The target is an HTH araC/xylS-type domain-containing protein from Filimonas, possibly just one domain of it.

Target sequence: MSQSPKCYSKFVVNAVWMLKQQIDACPLKRNRIPDLLNETSVGTNMIRAAFREIVGVTIVQYQMRKRLEKAAAYLAEGEHSVQQVAVICGYRNKLANFSNDFRKIHGVPPREWVRKNEPVMSDVYVQLQQEPCLML

Starting nanobody, numbered sequentially like the target: QVQLVQSGGGLVQAGGSLRLSCAASVRGFTLDYMGWYRQAPGKQRELVADIDVDGNTIYADSGKGRFTISRDNAKNTVYLQMNRLKPEDTAVYYCHAESWSLDEDEAWGQGTQVTVSS

Backbone model:
């Protein structure tokens, strides 16, 4: 049976928005799903369902997307190998997972992304700063 | 779907030890995070310990110094060694795995009862 859109209270909608902002602000920070859900005063099943309904994807899928957007930016700079970017993005011993997840988000494997990236006369170095959240 | 199969647990006297095991039914990739949560009657499920593929660990304060998490990446299996158990450790312990490669983002084990008698 398909699930109808639910009418969520302003409190629930605000909790979804705050979780999304937390991920957006620190896309490379590891956020355990149970910990994220425990930080809200909303029931875990409710917030998980509401996030999927309002944002359009699950919380983990959203985290993966934001993380792999950062990965694509690092690859476009040309300063790091695919393996180095995978490590930066939390895929240290999971290079196969990185490639598969990257293809899921960007439609091509990471090596193709590097080749398809448009070179510019003065490449704008997207600063590979240590994200404040990655400093723990 | 990934299945997490737990073993270990049971009844033990205070001061005793137990070792929990959990094996994932996944082939072809390593799960990003594996860990253990517990839920005592009337309480929320809480983190006990978590470990990533590189062996980096996080421990909840309640078990720090007494519990040790480890994993075997080749087998996608996680272990929890619990020493010097206290009656307060009595709970249902759940294995947990998280990976963006999982269709449902995460998987939970069936749970195993740990009962620590005083």
């Amino acid at each position: 049976m398909s699930q109808s859109p639910k009418c969520y209270s302003k409190f629930v909608v605000n909790a979804v928005w705050m979780l999304k902002q937390q991920i957006d602000a620190c896309p490379l920070k590891r956020n355990r799903i149970p910990d994220l859900l425990n930080e809200t005063s909303v029931g875990t099943n409710m917030i998980r369902a509401a996030f999927r309904e309002i944002v359009g994807v699950t919380i983990v899928q959203y985290q993966m997307r934001k993380r792999l957007e950062k990965a694509a930016a690092y690859l476009a700079e040309g300063e790091h190998s695919v393996q180095q970017v995978a490590v930066i993005c939390g895929y240290r011993n999971k290079l196969a997972n990185f490639s598969n997840d990257f293809r899921k988000i960007h439609g091509v494997p990471p090596r193709e992304w590097v080749r398809k990236n448009e070179p510019v006369m003065s490449d704008v170095y997207v600063q590979l700063q240590q994200e404040p959240c990655l400093m723990l | 779907q990934v299945q997490l199969v737990q073993s270990g647990g049971g009844l033990v006297q205070a001061g005793g030890s137990l070792r929990l095991s959990c094996a994932a039914s996944v082939r072809g990739f390593t799960l990003d995070y594996m860990g253990w949560y517990r839920q005592a009657p009337g309480k929320q499920r809480e983190l006990v310990a978590d470990i990533d593929v590189d062996g980096n660990t996080i421990y909840a304060d309640s078990g720090k110094g007494r519990f040790t998490i480890s994993r075997d990446n080749a087998k996608n299996t996680v272990y929890l060694q619990m020493n010097r158990l206290k009656p307060e450790d009595t709970a249902v312990y759940y294995c947990h795995a998280e990976s963006w490669s999982l269709d449902e983002d995460e998987a939970w084990g069936q749970g195993t009862q740990v009962t620590v008698s005083s």

All structures and outcomes here were computed rather than measured, with binding judged from the predicted interfaces.

## Candidate 1: E98D

The binder's E98, in CDR3, rested against target V60. Predicted affinity fell with aspartate, and the starting design remained the running best. No reliable pose emerged, so the idea that the shorter side chain could not reach V60 is only an inference.

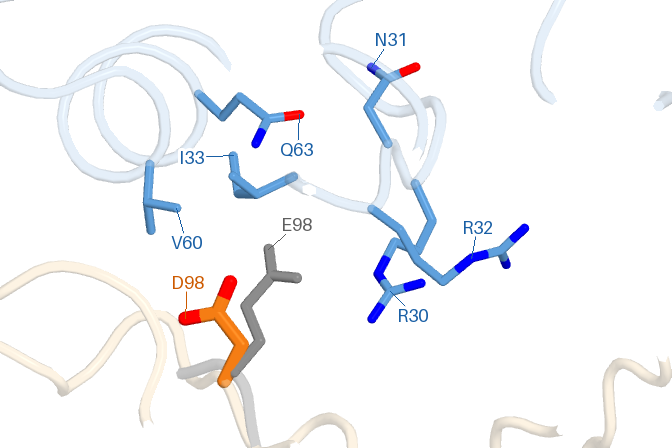
E98D near target I33 and V60, overlaid on the earlier pose, with the old side chain gray, the new one orange and target residues blue. Only one of the repeated predictions is pictured each time, with dashes for its possible hydrogen bonds; the description keeps to bonds found in a majority of the models.

## Candidate 2: D103T

D103, in CDR3, only grazed target Q61. Predicted binding was much stronger with threonine, and this became the running best. T103 merely brushed target Q61 and K104, but elsewhere binder Y33 and W100 gained packing on target R32 and R30, and binder E98 hydrogen-bonded to the backbone of target I33. Removing a charge may have helped the loop settle.

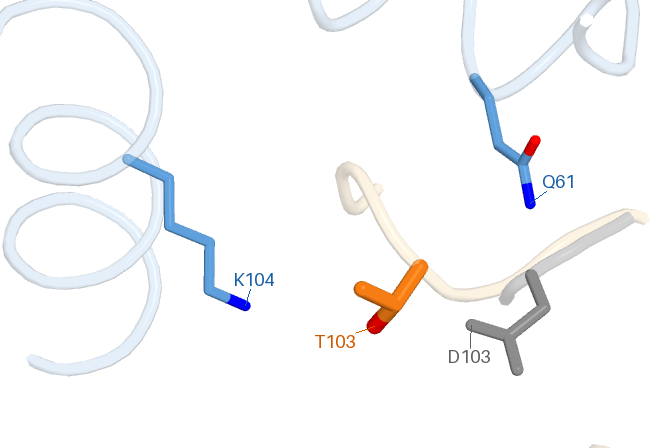
D103T beside target Q61 and K104, with the old binder overlaid on the new pose.

## Candidate 3: F29Y/T103S

F29, in CDR1, lay against target K94, while T103 lightly touched target Q61 and K104. The pair was computed to be unfavorable. In a different pose, Y29 packed on target N97 and D101 and hydrogen-bonded to the latter, while S103 made no lasting contact. Either substitution could have been responsible.

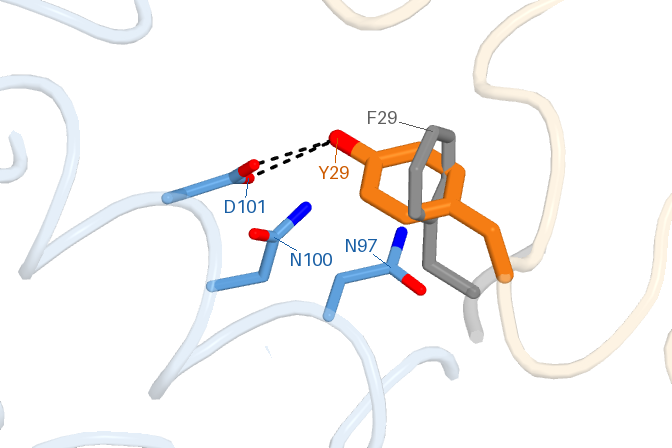
F29Y near target N97 and D101, with the old binder overlaid on the new pose.

## Candidate 4: W100Y

W100, in CDR3, packed against target R30, M64, R67 and G90, and its backbone hydrogen-bonded to target K94. Predicted affinity decreased. Tyrosine kept all of these except R30, and binder contacts with target R92, Q61 and I33 also disappeared. The smaller ring probably covered less surface in this pose.

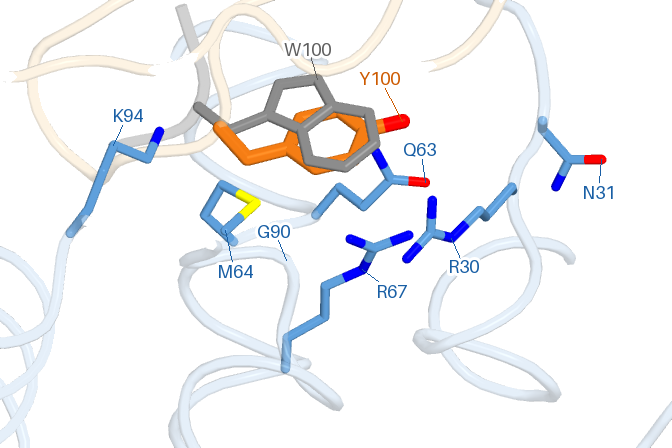
W100Y among target R30, M64, R67 and K94.

## Candidate 5: D32N/D105F

D32, in CDR1, formed a salt bridge with target K94, and D105, in CDR3, packed on and hydrogen-bonded to target T58. Predicted affinity fell sharply, and no pose could be trusted. Losing two acids against a basic surface was a plausible cause, though their effects could not be separated.

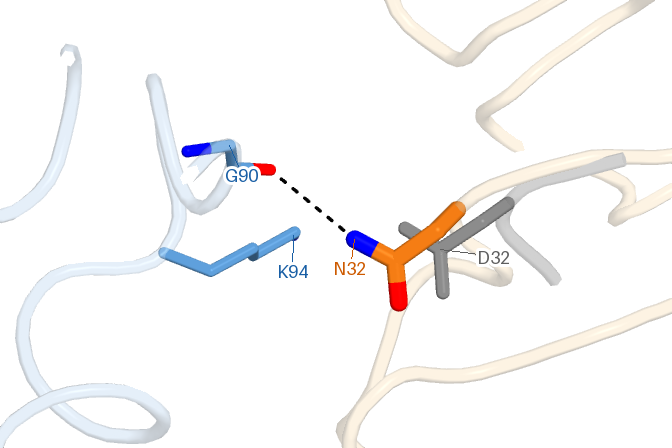
D32N near target G90 and K94.

## Candidate 6: S101P/L102A

In CDR3, S101 skimmed the target around V60 and Y91. L102 nestled among target M64, R65, L68, D101, K104 and I105, with a backbone hydrogen bond to D101. Predicted binding was far weaker, and the pose was uncertain. Alanine may have left this pocket underfilled, or proline may have distorted the loop.

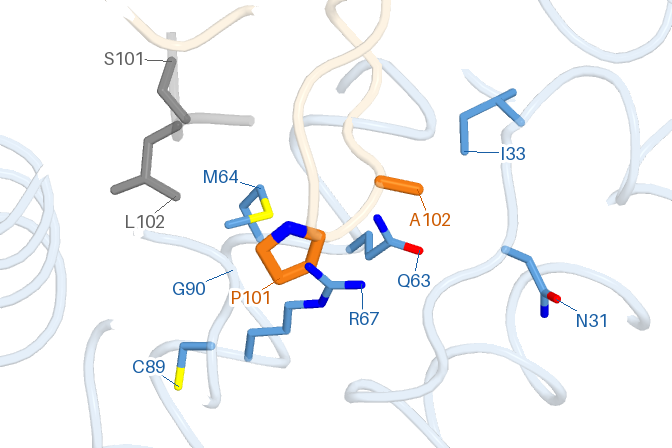
S101P/L102A overlaid on the earlier pose, near target Q63, M64 and R67.

## Candidate 7: L102I

Isoleucine replaced the same pocket-filling leucine with a side chain of equal size. The substitution was computed to be unfavorable. I102 retained most of the packing but lost target L68 and the backbone bond to target D101. Branching closer to the backbone probably fitted less well, suggesting that shape mattered alongside hydrophobicity.

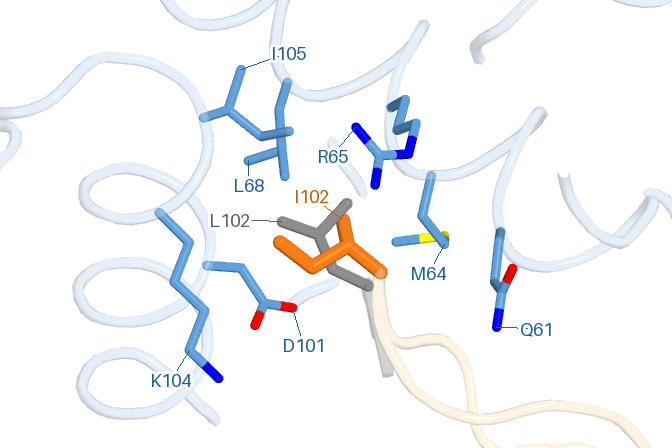
L102I among target M64, L68, D101 and I105.

## Candidate 8: L102F/E106D

L102 still occupied its pocket, while E106, also in CDR3, packed on target I33, R48 and V60 and formed a salt bridge with R48. Predicted affinity decreased steeply, with no dependable pose. The ring may have crowded the pocket, or the shorter acid may have missed R48.

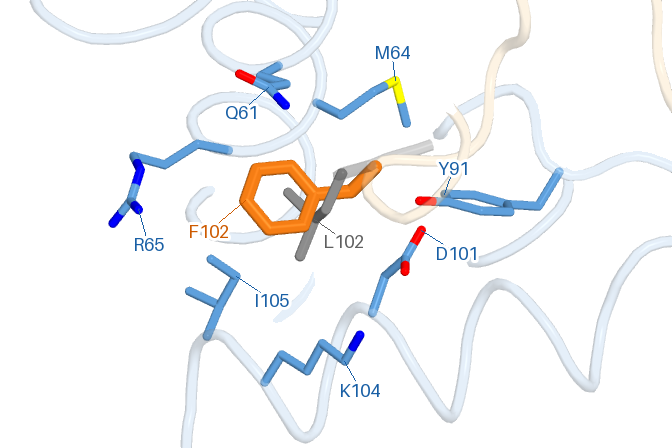
L102F among target M64, R65 and K104.

## Candidate 9: N56S/W100Y

N56, in CDR2, had no consistent target contact, and W100 lay against target R30, M64, R67 and G90. Predicted affinity rose, and both substitutions entered the running best.

The pose shifted. S56 hydrogen-bonded to target R30 and R32, binder D52 formed salt bridges with both, and framework Y37 hydrogen-bonded to target R48. Y100 packed on target V60 and M64 and kept the backbone bond to K94. Because W100Y alone had been computed to be unfavorable, N56S evidently made the difference, perhaps by letting CDR2 approach the arginines. Serine was never tried alongside W100.

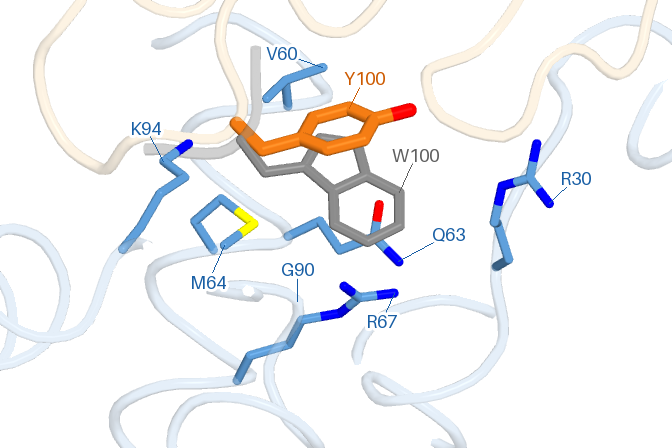
W100Y near target V60, M64 and K94.

## Candidate 10: L102G

L102 now contacted target R65, L68, D101, K104 and I105. With glycine, predicted binding was much weaker. No convincing pose was found, probably because the pocket was left empty and the loop became more flexible.

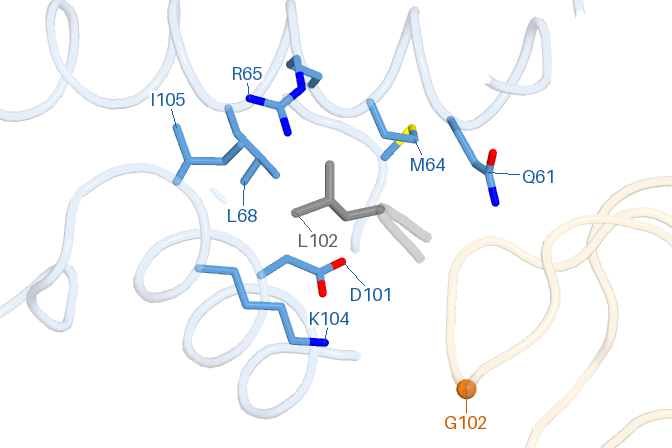
L102G overlaid on the earlier pose, among target R65, L68 and I105.

## Candidate 11: D50S

D50, in CDR2, made a salt bridge with target R32. Predicted affinity was essentially unchanged, and the running best kept aspartate. S50 only brushed target P34, and binder D52 also lost its bridge to R32. These ion pairs apparently contributed little, as often happens when water competes for exposed charges.

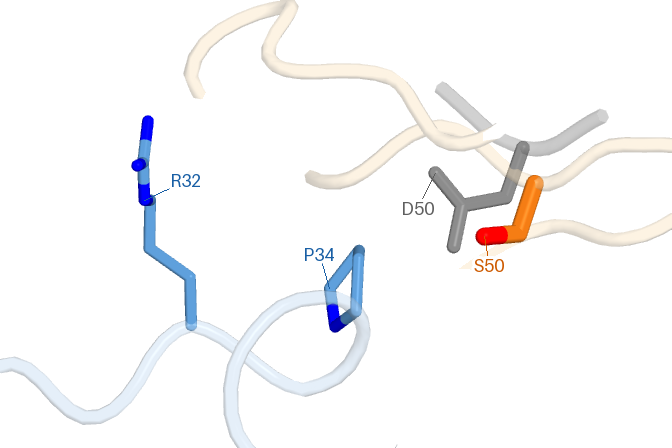
D50S beside target R32 and P34.

## Candidate 12: D54Y

D54, in CDR2, paired its charge with target R30. Tyrosine was computed to be strongly unfavorable, and the binder could not be placed reliably. This salt bridge may have mattered more than those to R32, although the bulky ring could also explain the result.

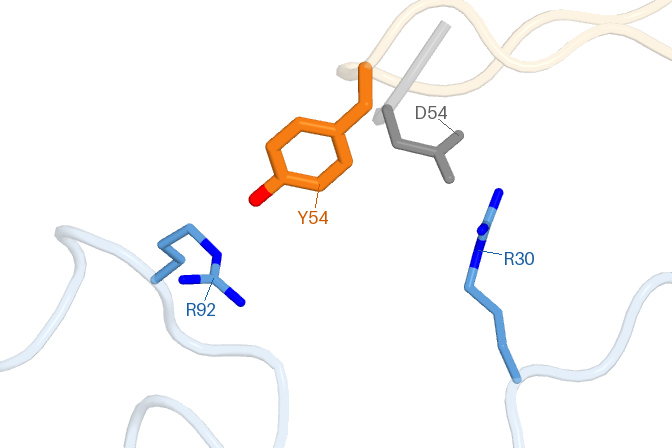
D54Y overlaid on the earlier pose, near target R30 and R92.

## Candidate 13: T103E/D105G

T103 hydrogen-bonded to target K104, packed against it, and made a backbone bond to target Q61. D105 formed a salt bridge with target R52. Predicted affinity fell a long way. In a shifted pose, E103 found no stable partner, G105 only grazed target V60 and Q61, and binder D54 lost its bridge to target R30. Both positions gave up polar contacts, so neither could be singled out.

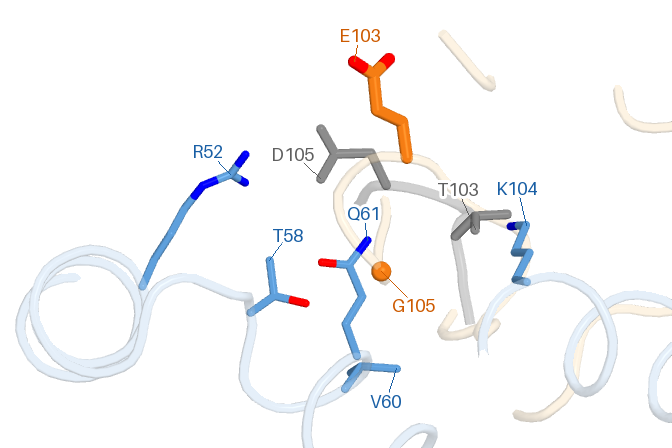
T103E/D105G near target R52, Q61 and K104.

## Candidate 14: T57G

T57, in CDR2, made only glancing contact with target R32. Predicted affinity increased, and glycine was carried into the running best. G57 itself just brushed target R32 and P34, but binder Y33 gained packing on target I33 and P34, and binder D50 on P34. Meanwhile, binder D50 and D52 lost their salt bridges to the target. Glycine's flexibility may have let the binder exchange those ion pairs for closer packing.

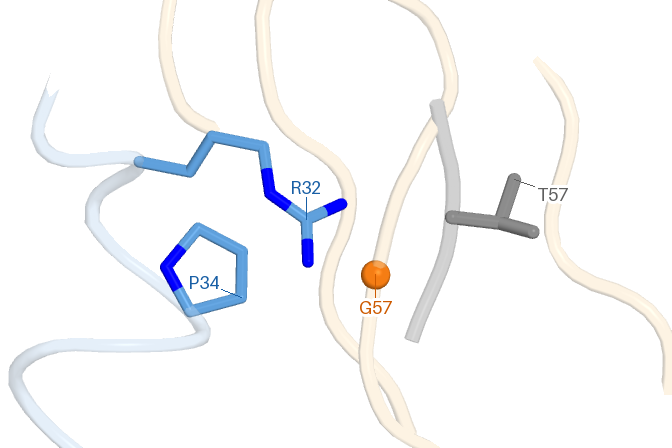
T57G beside target R32 and P34.

## Candidate 15: E104D

The binder's E104, in CDR3, hydrogen-bonded to target Q61 through its backbone. Predicted binding stayed about the same, and the substitution was not kept. D104 preserved that bond, although neighboring T103 lost its own. A backbone contact would be expected to depend little on side-chain length.

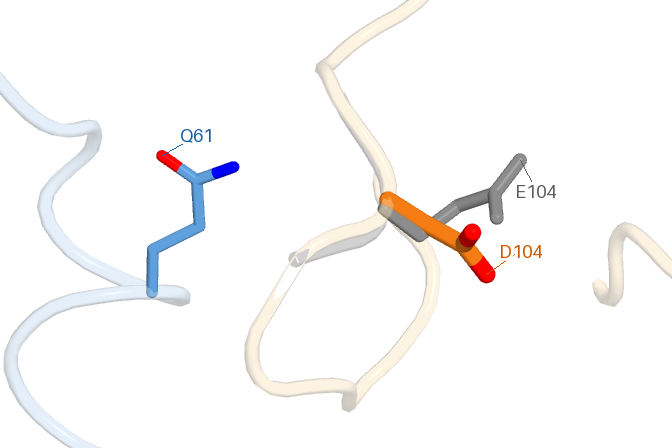
E104D beside target Q61.

## Candidate 16: T103G

T103 held hydrogen bonds to target K104 and, through its backbone, target Q61. Predicted affinity decreased greatly, leaving no credible pose. Threonine probably both supplied a useful hydroxyl and restrained the loop beside L102, and glycine could do neither.

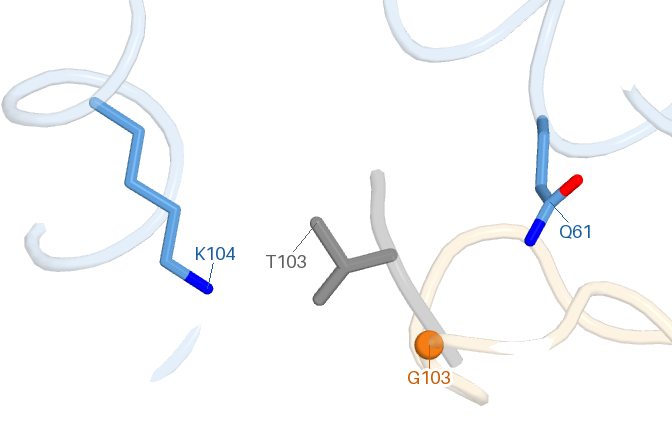
T103G overlaid on the earlier pose, near target Q61 and K104.

## Candidate 17: D50P

D50 now rested on target P34. Proline was computed to be highly unfavorable, and the pose was unresolved. Since serine had been tolerated here earlier, the likelier cause was disruption of the binder's β-strand, because proline restricts the backbone and lacks an amide hydrogen.

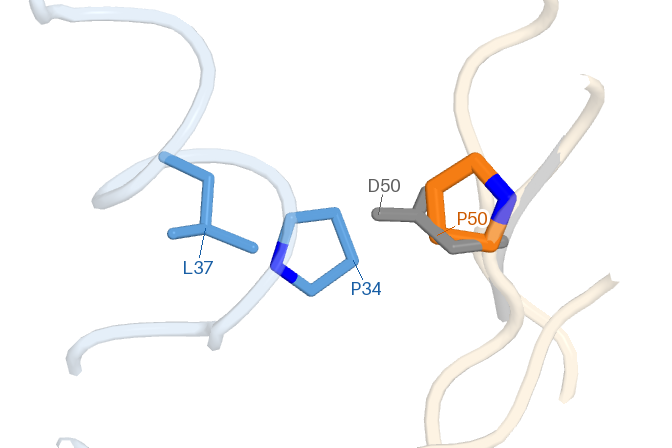
D50P overlaid on the earlier pose, near target P34 and L37.

## What the predictions favor

The best design was candidate 14, carrying N56S/T57G/W100Y/D103T. Its interface was modelled with confidence, and its predicted binding was much stronger than that of the starting nanobody.

Final sequence: QVQLVQSGGGLVQAGGSLRLSCAASVRGFTLDYMGWYRQAPGKQRELVADIDVDGSGIYADSGKGRFTISRDNAKNTVYLQMNRLKPEDTAVYYCHAESYSLTEDEAWGQGTQVTVSS

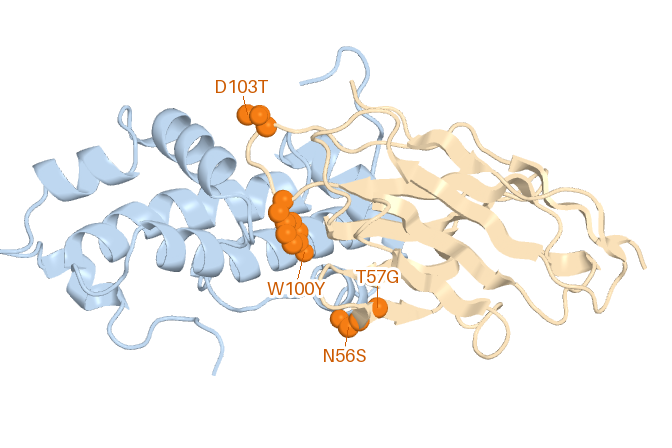
The final complex, with the target pale blue, the binder pale orange and side chains that differ from the start as orange spheres.

The predictions favor a CDR3 anchored by leucine at 102, in the pocket formed by target R65, L68, D101, K104 and I105. Beside it, they favor threonine at 103, bonding to target Q61 and K104, and an aromatic ring at 100 against target M64.

Around this core, they favor acids facing basic residues: binder D32 with target K94, D54 with R30, and D105 and E106 with R52 and R48. Of these acids, only D54 was changed alone. Glutamate was preferred to aspartate at binder position 98, near target V60. In CDR2, small residues at 56 and 57 accompanied hydrogen bonding to target R32 and packing on P34.

The predictions argue against reshaping or removing binder L102, placing glycine or an acid at 103, tyrosine at 54, or proline at 50. Serine at 50 and aspartate at 104 made little predicted difference.